# Fitting an antibody to a hemerythrin-like protein

The target is a putative hemerythrin-like metal-binding domain-containing protein from Alphaproteobacteria. The site is mostly helical, with a few loop residues, and mixes charged, polar and hydrophobic side chains.

Target sequence: MTRLKWKDEYSVGDGEIDRQHQNLFSLIDRLEDHDLDASALAITFDKLDLYVGEHFADEEEKLIACNYDDLDAHIRQHNEFRDWLNTAKESFKSANEANMSIGSNVHDFLRDWLLSHILTADQAYKDWINK

Starting antibody Fv: VH: EVKLLESGGGLVKPGGSLKLSCTASGIRVRKYIMSWVRQIPEKRLEWVASITQDGSTYYPDSVAGRFTISRDNVRNILYLQMSSLRSEDTALYYCARGFDMDYWGQGTLVTVSS VL: DIVMTQAAFSNPVTLGTSASISCRSTKSLLESNGVGDLYWYLQKPGQSPQLLIYQGSKLASGVPNRFSSSGSGTDFTLRISRVEAEDVGVYYCAQRVGLSITFGGGTKLEIK

Modelled complex:
Amino acid sequence: MTRLKWKDEYSVGDGEIDRQHQNLFSLIDRLEDHDLDASALAITFDKLDLYVGEHFADEEEKLIACNYDDLDAHIRQHNEFRDWLNTAKESFKSANEANMSIGSNVHDFLRDWLLSHILTADQAYKDWINK
Amino acid sequence: EVKLLESGGGLVKPGGSLKLSCTASGIRVRKYIMSWVRQIPEKRLEWVASITQDGSTYYPDSVAGRFTISRDNVRNILYLQMSSLRSEDTALYYCARGFDMDYWGQGTLVTVSS
Amino acid sequence: DIVMTQAAFSNPVTLGTSASISCRSTKSLLESNGVGDLYWYLQKPGQSPQLLIYQGSKLASGVPNRFSSSGSGTDFTLRISRVEAEDVGVYYCAQRVGLSITFGGGTKLEIK
């Protein structure tokens, strides 16, 4: 169960992409699960990174197929997030090796970024992929 | 549409080698976790290899050291190099896309027999 | 290693009725809220496996909501309400806690 309540306004009109968005929020929420040990959290972080990569790939392929005119800017946002996520992964690995927890702000940043991206950049392509 | 097509299966003697191919269209194999899963006819499925987006590879103990997954991102082909083949390796080999394995090819049959 | 165990055959069912397929793991896969590392696949006769349920209880794209997955800890059930002829095949549970995957032996759904 995610902490984000999905709303119809988050939809981009594509059932598979909407499902992927909801799945990503569920994985982000798992990073706050206090019952997971450090090994389980590391695995959850790796899963999130892998799913994000696959989600961005699916989304970009749809935008390519419809000749979306702002594709390059959209891909740049995806790349910036992946770079930040890789940095967060390395920080988690370092904290885990030092027997320290990651900061609580990481979860909030990931959720806020993804929601903002859906409500702005992803809404911009909605009419293009649903023609 | 996503299509995955395996090839390269066949008959090989124990101790031999074989290289399987999975030709992908509709997706770029570099962007997904790609996996090989095998199935002894009418028996269980067994995962045998995965390659992640960054090129890291993973194998179960049953094939570690004998099988190598790789990809050609230009030709959009996933490979499975199999060596030191045993009769237990006889199976239908599928390639599958993604962490959830939501797309599968139709498989290519490998028979290891003397 | 996480072992997934299934019976080879389900109890035969009448079309239009419900079916249940059980699976057991050697390690806890589901949280009490249904989120977890459990997967279900269907292999119809002559076809490749297809994803039904991922990450515990989420329906894969195109899978009707008459399919559901439930359970807790190490005991899981796939339920099919209103079984149809197209549901015939072998159902596999699987775990993917990390990057390794293990599958159950499969349960063949039989229609009376």
């Amino acid at each position: 169960m995610t902490r984000l309540k999905w709303k119809d306004e988050y939809s981009v009109g594509d059932g598979e992409i909407d499902r992927q968005h909801q799945n990503l929020f569920s994985l982000i929420d798992r990073l706050e699960d206090h019952d997971l040990d450090a090994s389980a959290l590391a695995i959850t972080f790796d899963k999130l990174d892998l799913y994000v990569g696959e989600h961005f790939a699916d989304e970009e392929e749809k935008l390519i197929a419809c000749n979306y005119d702002d594709l390059d800017a959209h891909i740049r946002q995806h790349n910036e997030f992946r770079d930040w996520l890789n940095t967060a992964k390395e920080s988690f690995k370092s904290a885990n090796e030092a027997n320290m927890s990651i900061g609580s702000n990481v979860h909030d940043f990931l959720r806020d970024w993804l929601l903002s991206h859906i409500l702005t950049a992803d809404q911009a392509y909605k009419d293009w992929i649903n023609k | 549409e996503v299509k995955l097509l395996e090839s390269g299966g066949g008959l090989v003697k124990p101790g031999g080698s074989l290289k399987l191919s999975c030709t992908a269209s509709g997706i770029r194999v570099r962007k997904y976790i790609m996996s090989w899963v095998r199935q002894i006819p009418e028996k269980r499925l067994e995962w045998v290899a995965s390659i992640t987006q960054d090129g890291s590879t993973y194998y179960p103990d049953s094939v570690a050291g004998r099988f190598t997954i790789s990809r050609d991102n230009v030709r959009n082909i996933l490979y499975l190099q199999m060596s030191s083949l045993r009769s237990e390796d006889t199976a239908l080999y599928y390639c599958a896309r993604g962490f959830d394995m939501d797309y599968w090819g139709q498989g290519t049959l490998v028979t290891v027999s003397s | 290693d996480i072992v997934m165990t299934q019976a080879a055959f389900s109890n035969p069912v009448t079309l239009g009725t419900s079916a249940s397929i059980s699976c057991r793991s050697t390690k806890s896969l589901l949280e009490s809220n249904g989120v977890g590392d459990l997967y279900w696949y269907l292999q119809k006769p002559g076809q490749s496996p297809q994803l039904l349920i991922y990450q515990g209880s989420k329906l894969a794209s195109g899978v009707p909501n008459r399919f559901s997955s439930s359970g807790s800890g190490t005991d899981f059930t796939l339920r099919i309400s209103r079984v149809e002829a197209e549901d015939v095949g072998v159902y596999y549970c699987a775990q993917r806690v990390g990057l390794s995957i293990t599958f159950g032996g499969g349960t063949k759904l039989e229609i009376k």

All structures and binding effects here are computed predictions and may be mistaken. Numbering is sequential along each chain. Antibody residues are marked VH or VL, and unmarked residues belong to the target. Each candidate is built on and compared with the baseline, the best design so far.

## The heavy and light loops

What follows from changing VH glycine 98 to tryptophan and VL serine 61 to leucine? The glycine grazes Glu54, and the serine grazes Glu16 and Arg19. The candidate ranks far lower, and no reliable pose emerges. Tryptophan may be too bulky here, though either substitution could be responsible.

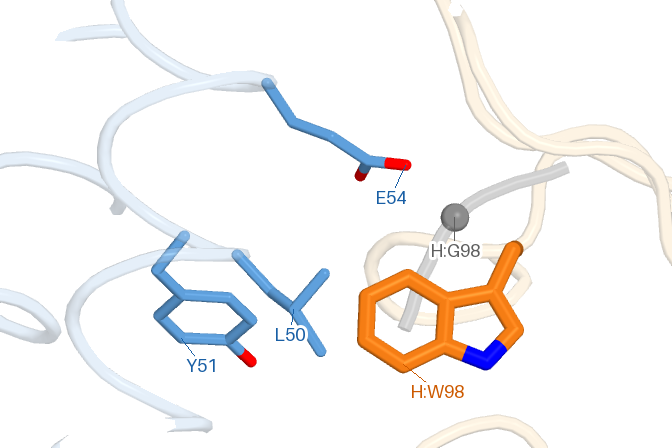
VH glycine 98 to tryptophan near Leu50, Tyr51 and Glu54, with the old side chain gray, the new one orange and target residues blue. Each close-up shows one of several predicted models, with close polar atoms joined by dashes; some don't hold up in repeat predictions, and the text doesn't count them.

How does the antibody fare with VH tyrosine 32 to phenylalanine, plus VL glutamate 31 to serine, asparagine 33 to serine and lysine 58 to aspartate? The tyrosine lies against Glu54, Ala57 and Asp58, hydrogen-bonding to Asp58. The glutamate sits near like-charged Asp33, the asparagine has no steady partner, and the lysine hydrogen-bonds to Asn23 and Ser26. This combination ranks far lower, with no dependable pose. Removing the tyrosine's hydroxyl and reversing the lysine's charge are both plausible causes.

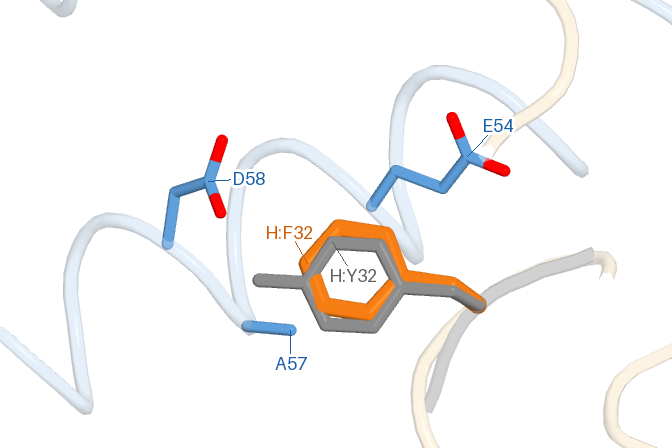
VH tyrosine 32 to phenylalanine, laid onto the earlier pose beside Glu54, Ala57 and Asp58.

What about VH isoleucine 33 to valine with VL glutamate 31 to tryptophan? The isoleucine touches Leu50 and Glu54 and makes a backbone hydrogen bond to Glu54, while the glutamate faces Asp33. The pair ranks higher and becomes the baseline. VH Val33 keeps the Leu50 contact and the backbone bond. VL Trp31 rests on Leu27 and Arg30, and VL Tyr54 gains contact with Asn23. Trading charge repulsion for a broad packing surface probably helps.

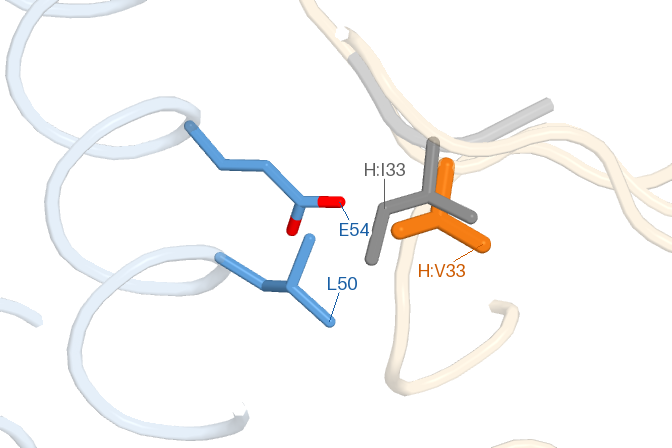
VH isoleucine 33 to valine beside Leu50 and Glu54.

Next, what happens with VH glutamine 53 to arginine and VL glycine 98 to tryptophan? The glutamine hydrogen-bonds to the Leu50 backbone, and the glycine skims Ile43. The result ranks lower. VL Trp98 gains packing against Asp46, Lys47 and Leu50, but VH Arg53 drops the hydrogen bond and approaches positively charged Arg82, while VH Thr52 leaves Leu50. These costs seem to outweigh the added packing.

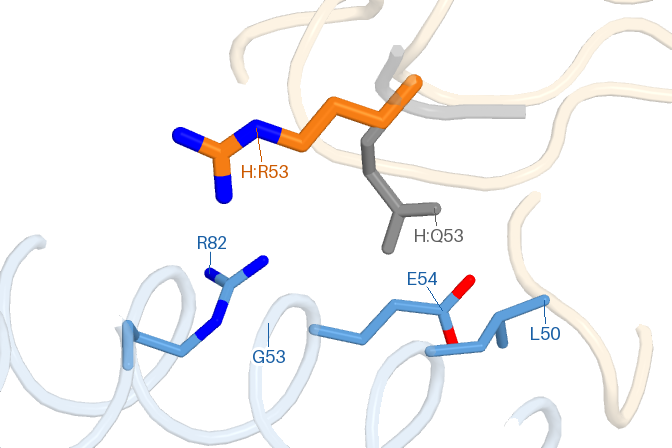
VH glutamine 53 to arginine near Leu50, Gly53, Glu54 and Arg82.

## The edges of the site

What is the effect of VH arginine 28 to threonine and VL lysine 58 to asparagine? The arginine only brushes Glu61, whereas the lysine hydrogen-bonds to Asn23 and Ser26. The candidate ranks about level, so the baseline stays. VH Thr28 still brushes Glu61, VL Asn58 only grazes Asn23, and VL Asn33 picks up Arg3. The lysine's hydrogen bonds appear dispensable, or their loss is offset.

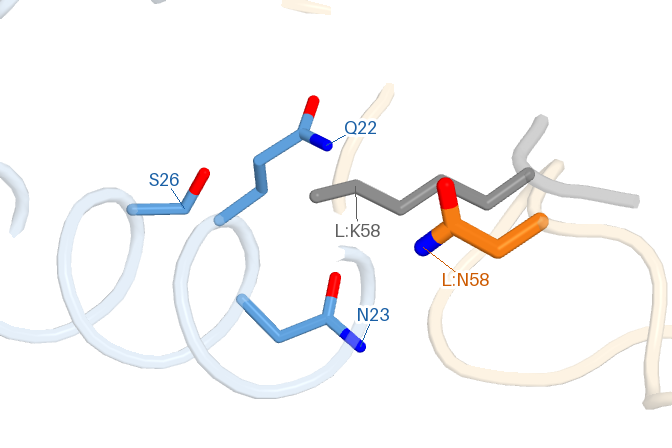
VL lysine 58 to asparagine near Gln22, Asn23 and Ser26.

Where do VH arginine 30 to glutamate and VH lysine 31 to leucine lead? The arginine has no steady contact, and the lysine lies against Ala57. Together they rank higher and are carried forward. VH Glu30 also lacks a partner, and VH Leu31 still meets Ala57, so the contacts do not explain the gain. Leucine may simply be a better neighbor for alanine's methyl group.

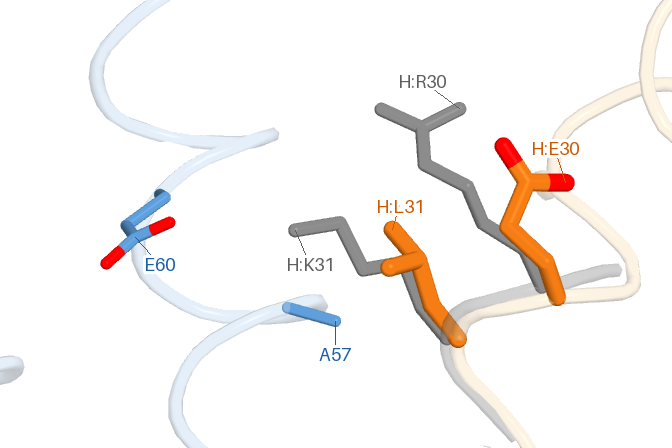
VH lysine 31 to leucine and arginine 30 to glutamate near Ala57 and Glu60.

## Around Lys47 and Glu54

How do VL asparagine 33 to aspartate and VL aspartate 37 to tyrosine play out? The asparagine now just grazes Arg3, and the aspartate forms a salt bridge with Lys47. The candidate ranks far lower. VL Asp33 and VL Ser32 gain a salt bridge and a hydrogen bond, respectively, to Arg30, but VL Tyr37 hardly reaches Lys47. VL Val35 also loses Ser26, and VL Gln55 loses Asn23. The new charge pair apparently cannot make up for these losses.

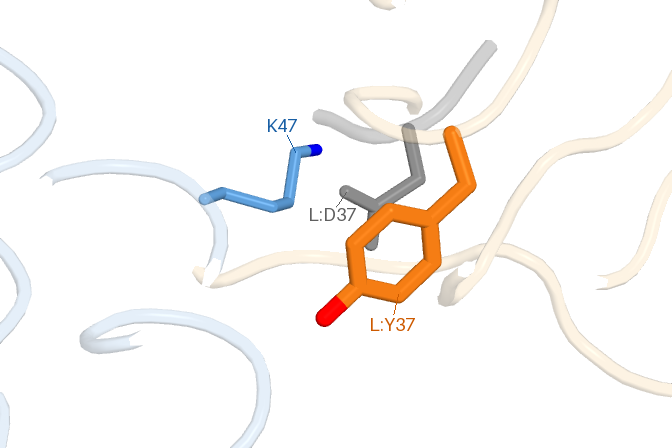
VL aspartate 37 to tyrosine beside Lys47.

What comes of VH tyrosine 32 to glutamate, together with VL asparagine 33 to glutamate, leucine 59 to aspartate and valine 97 to glutamine? The tyrosine spans Glu54, Ala57 and Asp58. The asparagine lightly touches Arg3, the leucine Arg19, and the valine Ile43 and Lys47. This set ranks far lower and yields no trustworthy pose. Putting a carboxylate in the ring's place, beside two acidic target residues, is a likely cause.

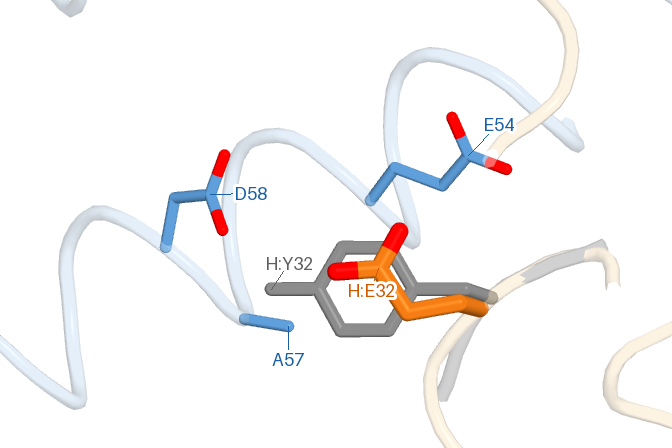
VH tyrosine 32 to glutamate, laid onto the earlier pose beside Glu54, Ala57 and Asp58.

Consider VH valine 33 to leucine and aspartate 100 to glutamate, with VL valine 97 to isoleucine and leucine 99 to glutamine: what changes? VH Val33 meets Leu50 and bonds through its backbone to Glu54, and VH Asp100 touches and hydrogen-bonds to Tyr51. VL Val97 skims Ile43 and Lys47, and VL Leu99 skims Leu50. The candidate ranks lower. VH Leu33 loses the Leu50 packing and VH Glu100 the Tyr51 bond, while VL Gln99 stays marginal. New backbone bonds from VL Arg96 and VL Ile97 to Lys47, and from VL Asn33 to Ser26, seem not to compensate.

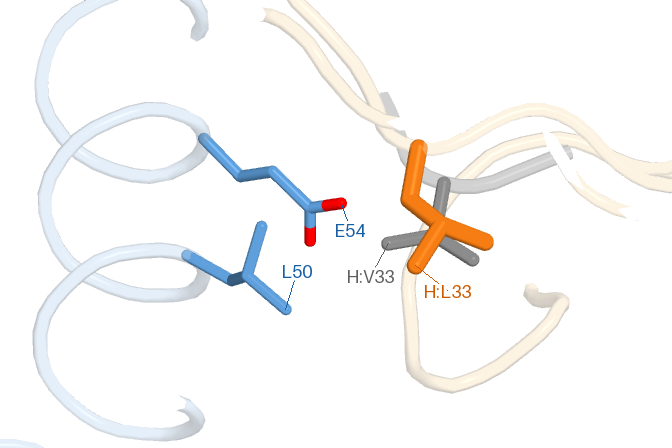
VH valine 33 to leucine beside Leu50 and Glu54.

## From Arg19 to His34

What do VH glycine 98 to serine and VL serine 32 to aspartate, valine 35 to aspartate and tyrosine 54 to isoleucine bring? The glycine grazes Glu54, the serine has no steady partner, the valine rests on Ser26, and the tyrosine brushes Arg19 and Asn23. The candidate ranks higher, and all four substitutions enter the baseline. VL Asp32 packs against and hydrogen-bonds to Asp33 and His34, despite sharing Asp33's charge. VL Asp35 bonds to Ser26, VL Asn33 bonds to Ser26 and Asp29, and VL Trp31 extends onto Ser26. VL Ile54 settles against Arg19, VL Gln55 loses its Asn23 bond, and VH Ser98 remains marginal. The richer polar network around CDR-L1 probably accounts for the gain.

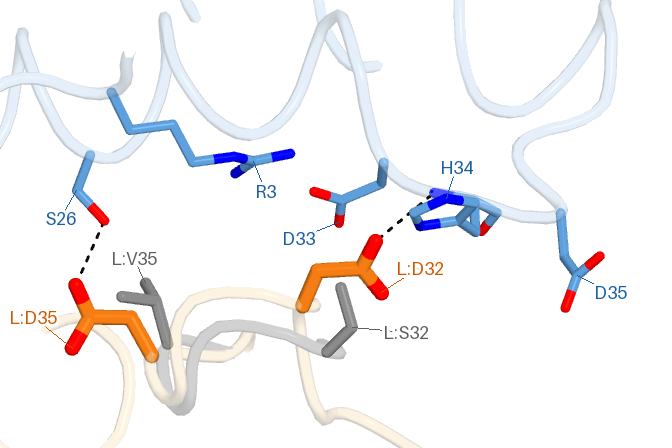
VL serine 32 to aspartate and valine 35 to aspartate near the target's Arg3, Ser26, Asp33, His34 and Asp35.

What if VH aspartate 100 to asparagine accompanies VL tryptophan 31 to histidine, aspartate 37 to glutamate and valine 97 to glutamine? VH Asp100 bonds to Tyr51, and the tryptophan covers Ser26, Leu27 and Arg30. VL Asp37 pairs with Lys47, which the valine's backbone also bonds to. The candidate ranks far lower, and its pose shifts. VH Asn100 and VL Glu37 preserve their predecessors' contacts, but VL His31 and VL Gln97 find no steady partner, and VL Asp32 loses several contacts. The smaller ring may fail to hold CDR-L1 in place.

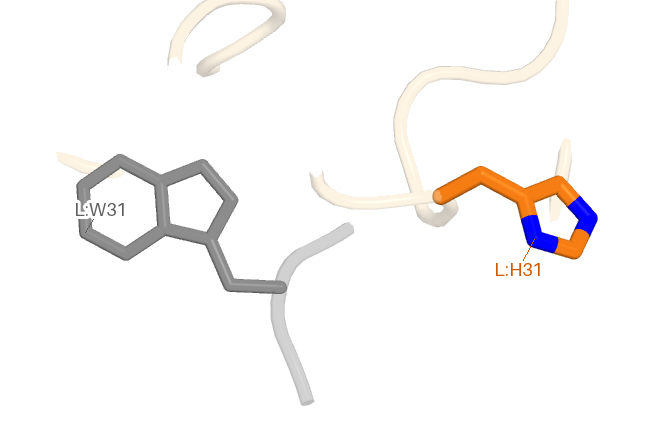
VL tryptophan 31 to histidine, with the old binder laid onto the new pose and no target residue close enough to draw.

How do VL aspartate 32 to tyrosine and VL isoleucine 54 to tyrosine compare? The aspartate engages Asp33 and His34, and the isoleucine lies against Arg19. This pair ranks lower. VL Tyr32 bonds to Arg3 and touches Arg30 and Asp33, VL Tyr54 adds a bond to Arg19, and VL Gln55 and VL Lys58 gain contacts. However, the His34 bonds disappear and VL Trp31 loses its packing, suggesting that the new ring disturbs the loop's fit.

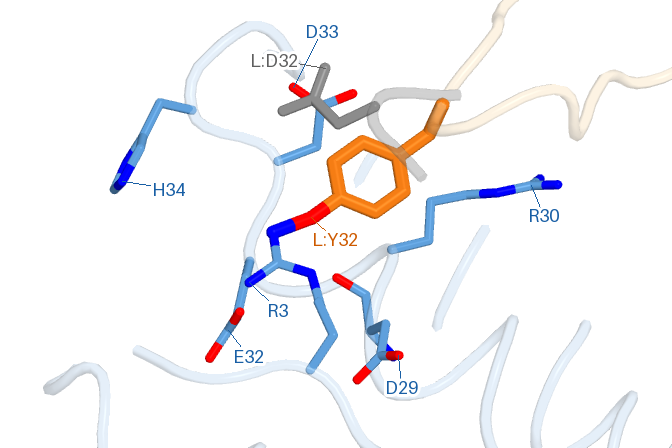
VL aspartate 32 to tyrosine near Arg3, Asp29, Arg30, Glu32, Asp33 and His34.

What results from VL lysine 58 to serine and VL serine 61 to arginine? The lysine now lies along Gln22 and Asn23, and the serine grazes Glu16 and Arg19. The candidate ranks lower. VL Ser58 touches Arg19 and bonds to Asn23, while VL Arg61 stays marginal. Farther away, VL Trp31 loses Ser26 and Leu27, and VL Asp32 loses its backbone bond to Asp33. These indirect losses may matter more than the local changes.

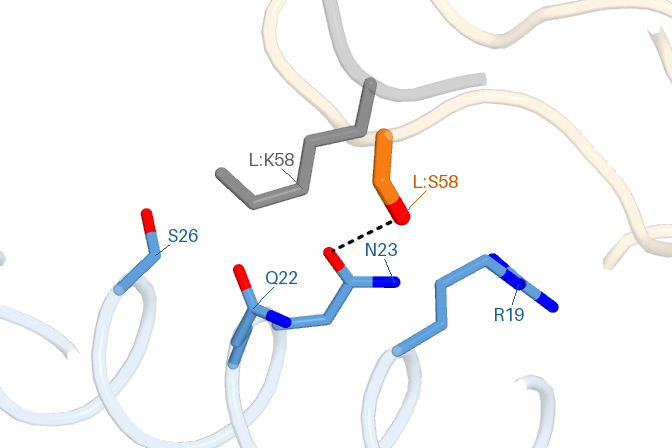
VL lysine 58 to serine near Arg19, Gln22, Asn23 and Ser26.

## Tyr51 and the CDR-L1 loop

What happens with VH aspartate 100 to methionine and VL asparagine 33 to histidine? The aspartate hydrogen-bonds to Tyr51, and the asparagine to Ser26 and Asp29. The pair ranks far lower, in a shifted pose. VH Met100 touches Tyr51 without the bond, VL His33 bonds instead to the target's Asp37, and VH Ser98 bonds to Glu54. VL Trp31 and VL Asp32 both lose contacts. The original hydrogen bonds probably help set the antibody's orientation.

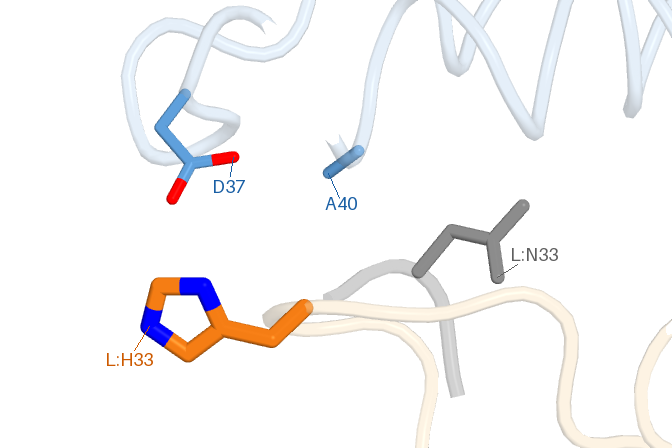
VL asparagine 33 to histidine near the target's Asp37 and Ala40, with the old binder laid onto the new pose.

Where does VH tyrosine 32 to phenylalanine land when joined by VL tryptophan 31 to methionine, aspartate 35 to serine and tyrosine 39 to phenylalanine? The VH tyrosine hydrogen-bonds to Asp58, the VL tyrosine to Tyr51 and the aspartate to Ser26, while the tryptophan covers Ser26, Leu27 and Arg30. The candidate ranks far lower, and the pose moves. VH Phe32 still packs but cannot bond to Asp58. VL Met31 and VL Phe39 lack steady contacts, VL Ser35 meets Ala40, VL Asp32 leaves Asp33, and VL Lys58 reaches Arg19. Losing both tyrosine hydroxyls and the large ring likely removes too many anchors.

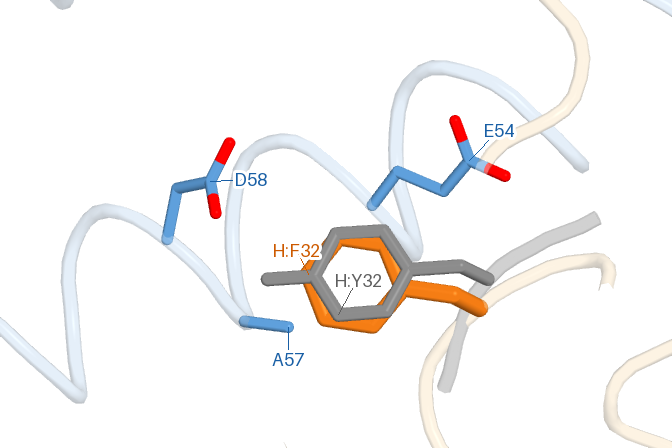
VH tyrosine 32 to phenylalanine beside Glu54, Ala57 and Asp58.

## What the target wants

The best design carries VH Glu30, Leu31, Val33 and Ser98, and VL Trp31, Asp32, Asp35 and Ile54. It ranks far higher than the start, with a confidently predicted interface.

Final Fv: VH: EVKLLESGGGLVKPGGSLKLSCTASGIRVELYVMSWVRQIPEKRLEWVASITQDGSTYYPDSVAGRFTISRDNVRNILYLQMSSLRSEDTALYYCARSFDMDYWGQGTLVTVSS VL: DIVMTQAAFSNPVTLGTSASISCRSTKSLLWDNGDGDLYWYLQKPGQSPQLLIIQGSKLASGVPNRFSSSGSGTDFTLRISRVEAEDVGVYYCAQRVGLSITFGGGTKLEIK

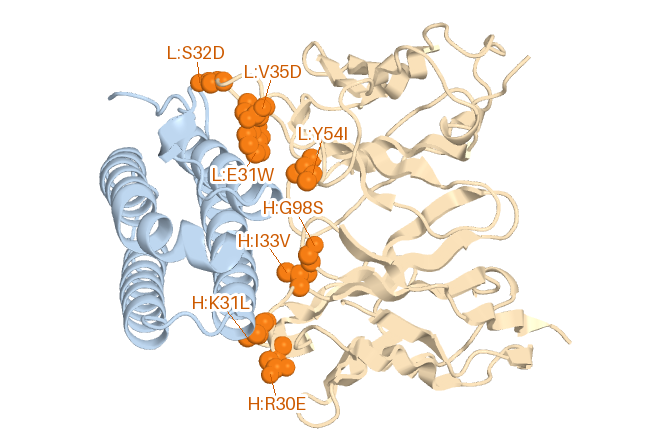
The final complex, with the target pale blue, the antibody pale orange and side chains changed from the start as orange spheres.

Because substitutions come in groups, no single position's contribution is isolated. Taken together, the predictions favor a tyrosine at VH 32 bonding to Asp58, leucine at VH 31 against Ala57, valine at VH 33 against Leu50, and glutamine at VH 53 bonding to the Leu50 backbone. VH Phe99, never varied, lies against Lys47, Leu50 and Tyr51. Tyr51 takes hydrogen bonds from VH Asp100 and VL Tyr39, and Lys47 pairs with an acid at VL 37.

In CDR-L1, the predictions favor a large aromatic at VL 31 over Ser26, Leu27 and Arg30, with short polar side chains at VL 32, 33 and 35 reaching Ser26, Asp29, Asp33 and His34. They argue against bulk at VH 98, positive charge near Arg82, an acid at VH 32, removal of the bonding tyrosine hydroxyls, and new contacts that come at the cost of VL Trp31's packing.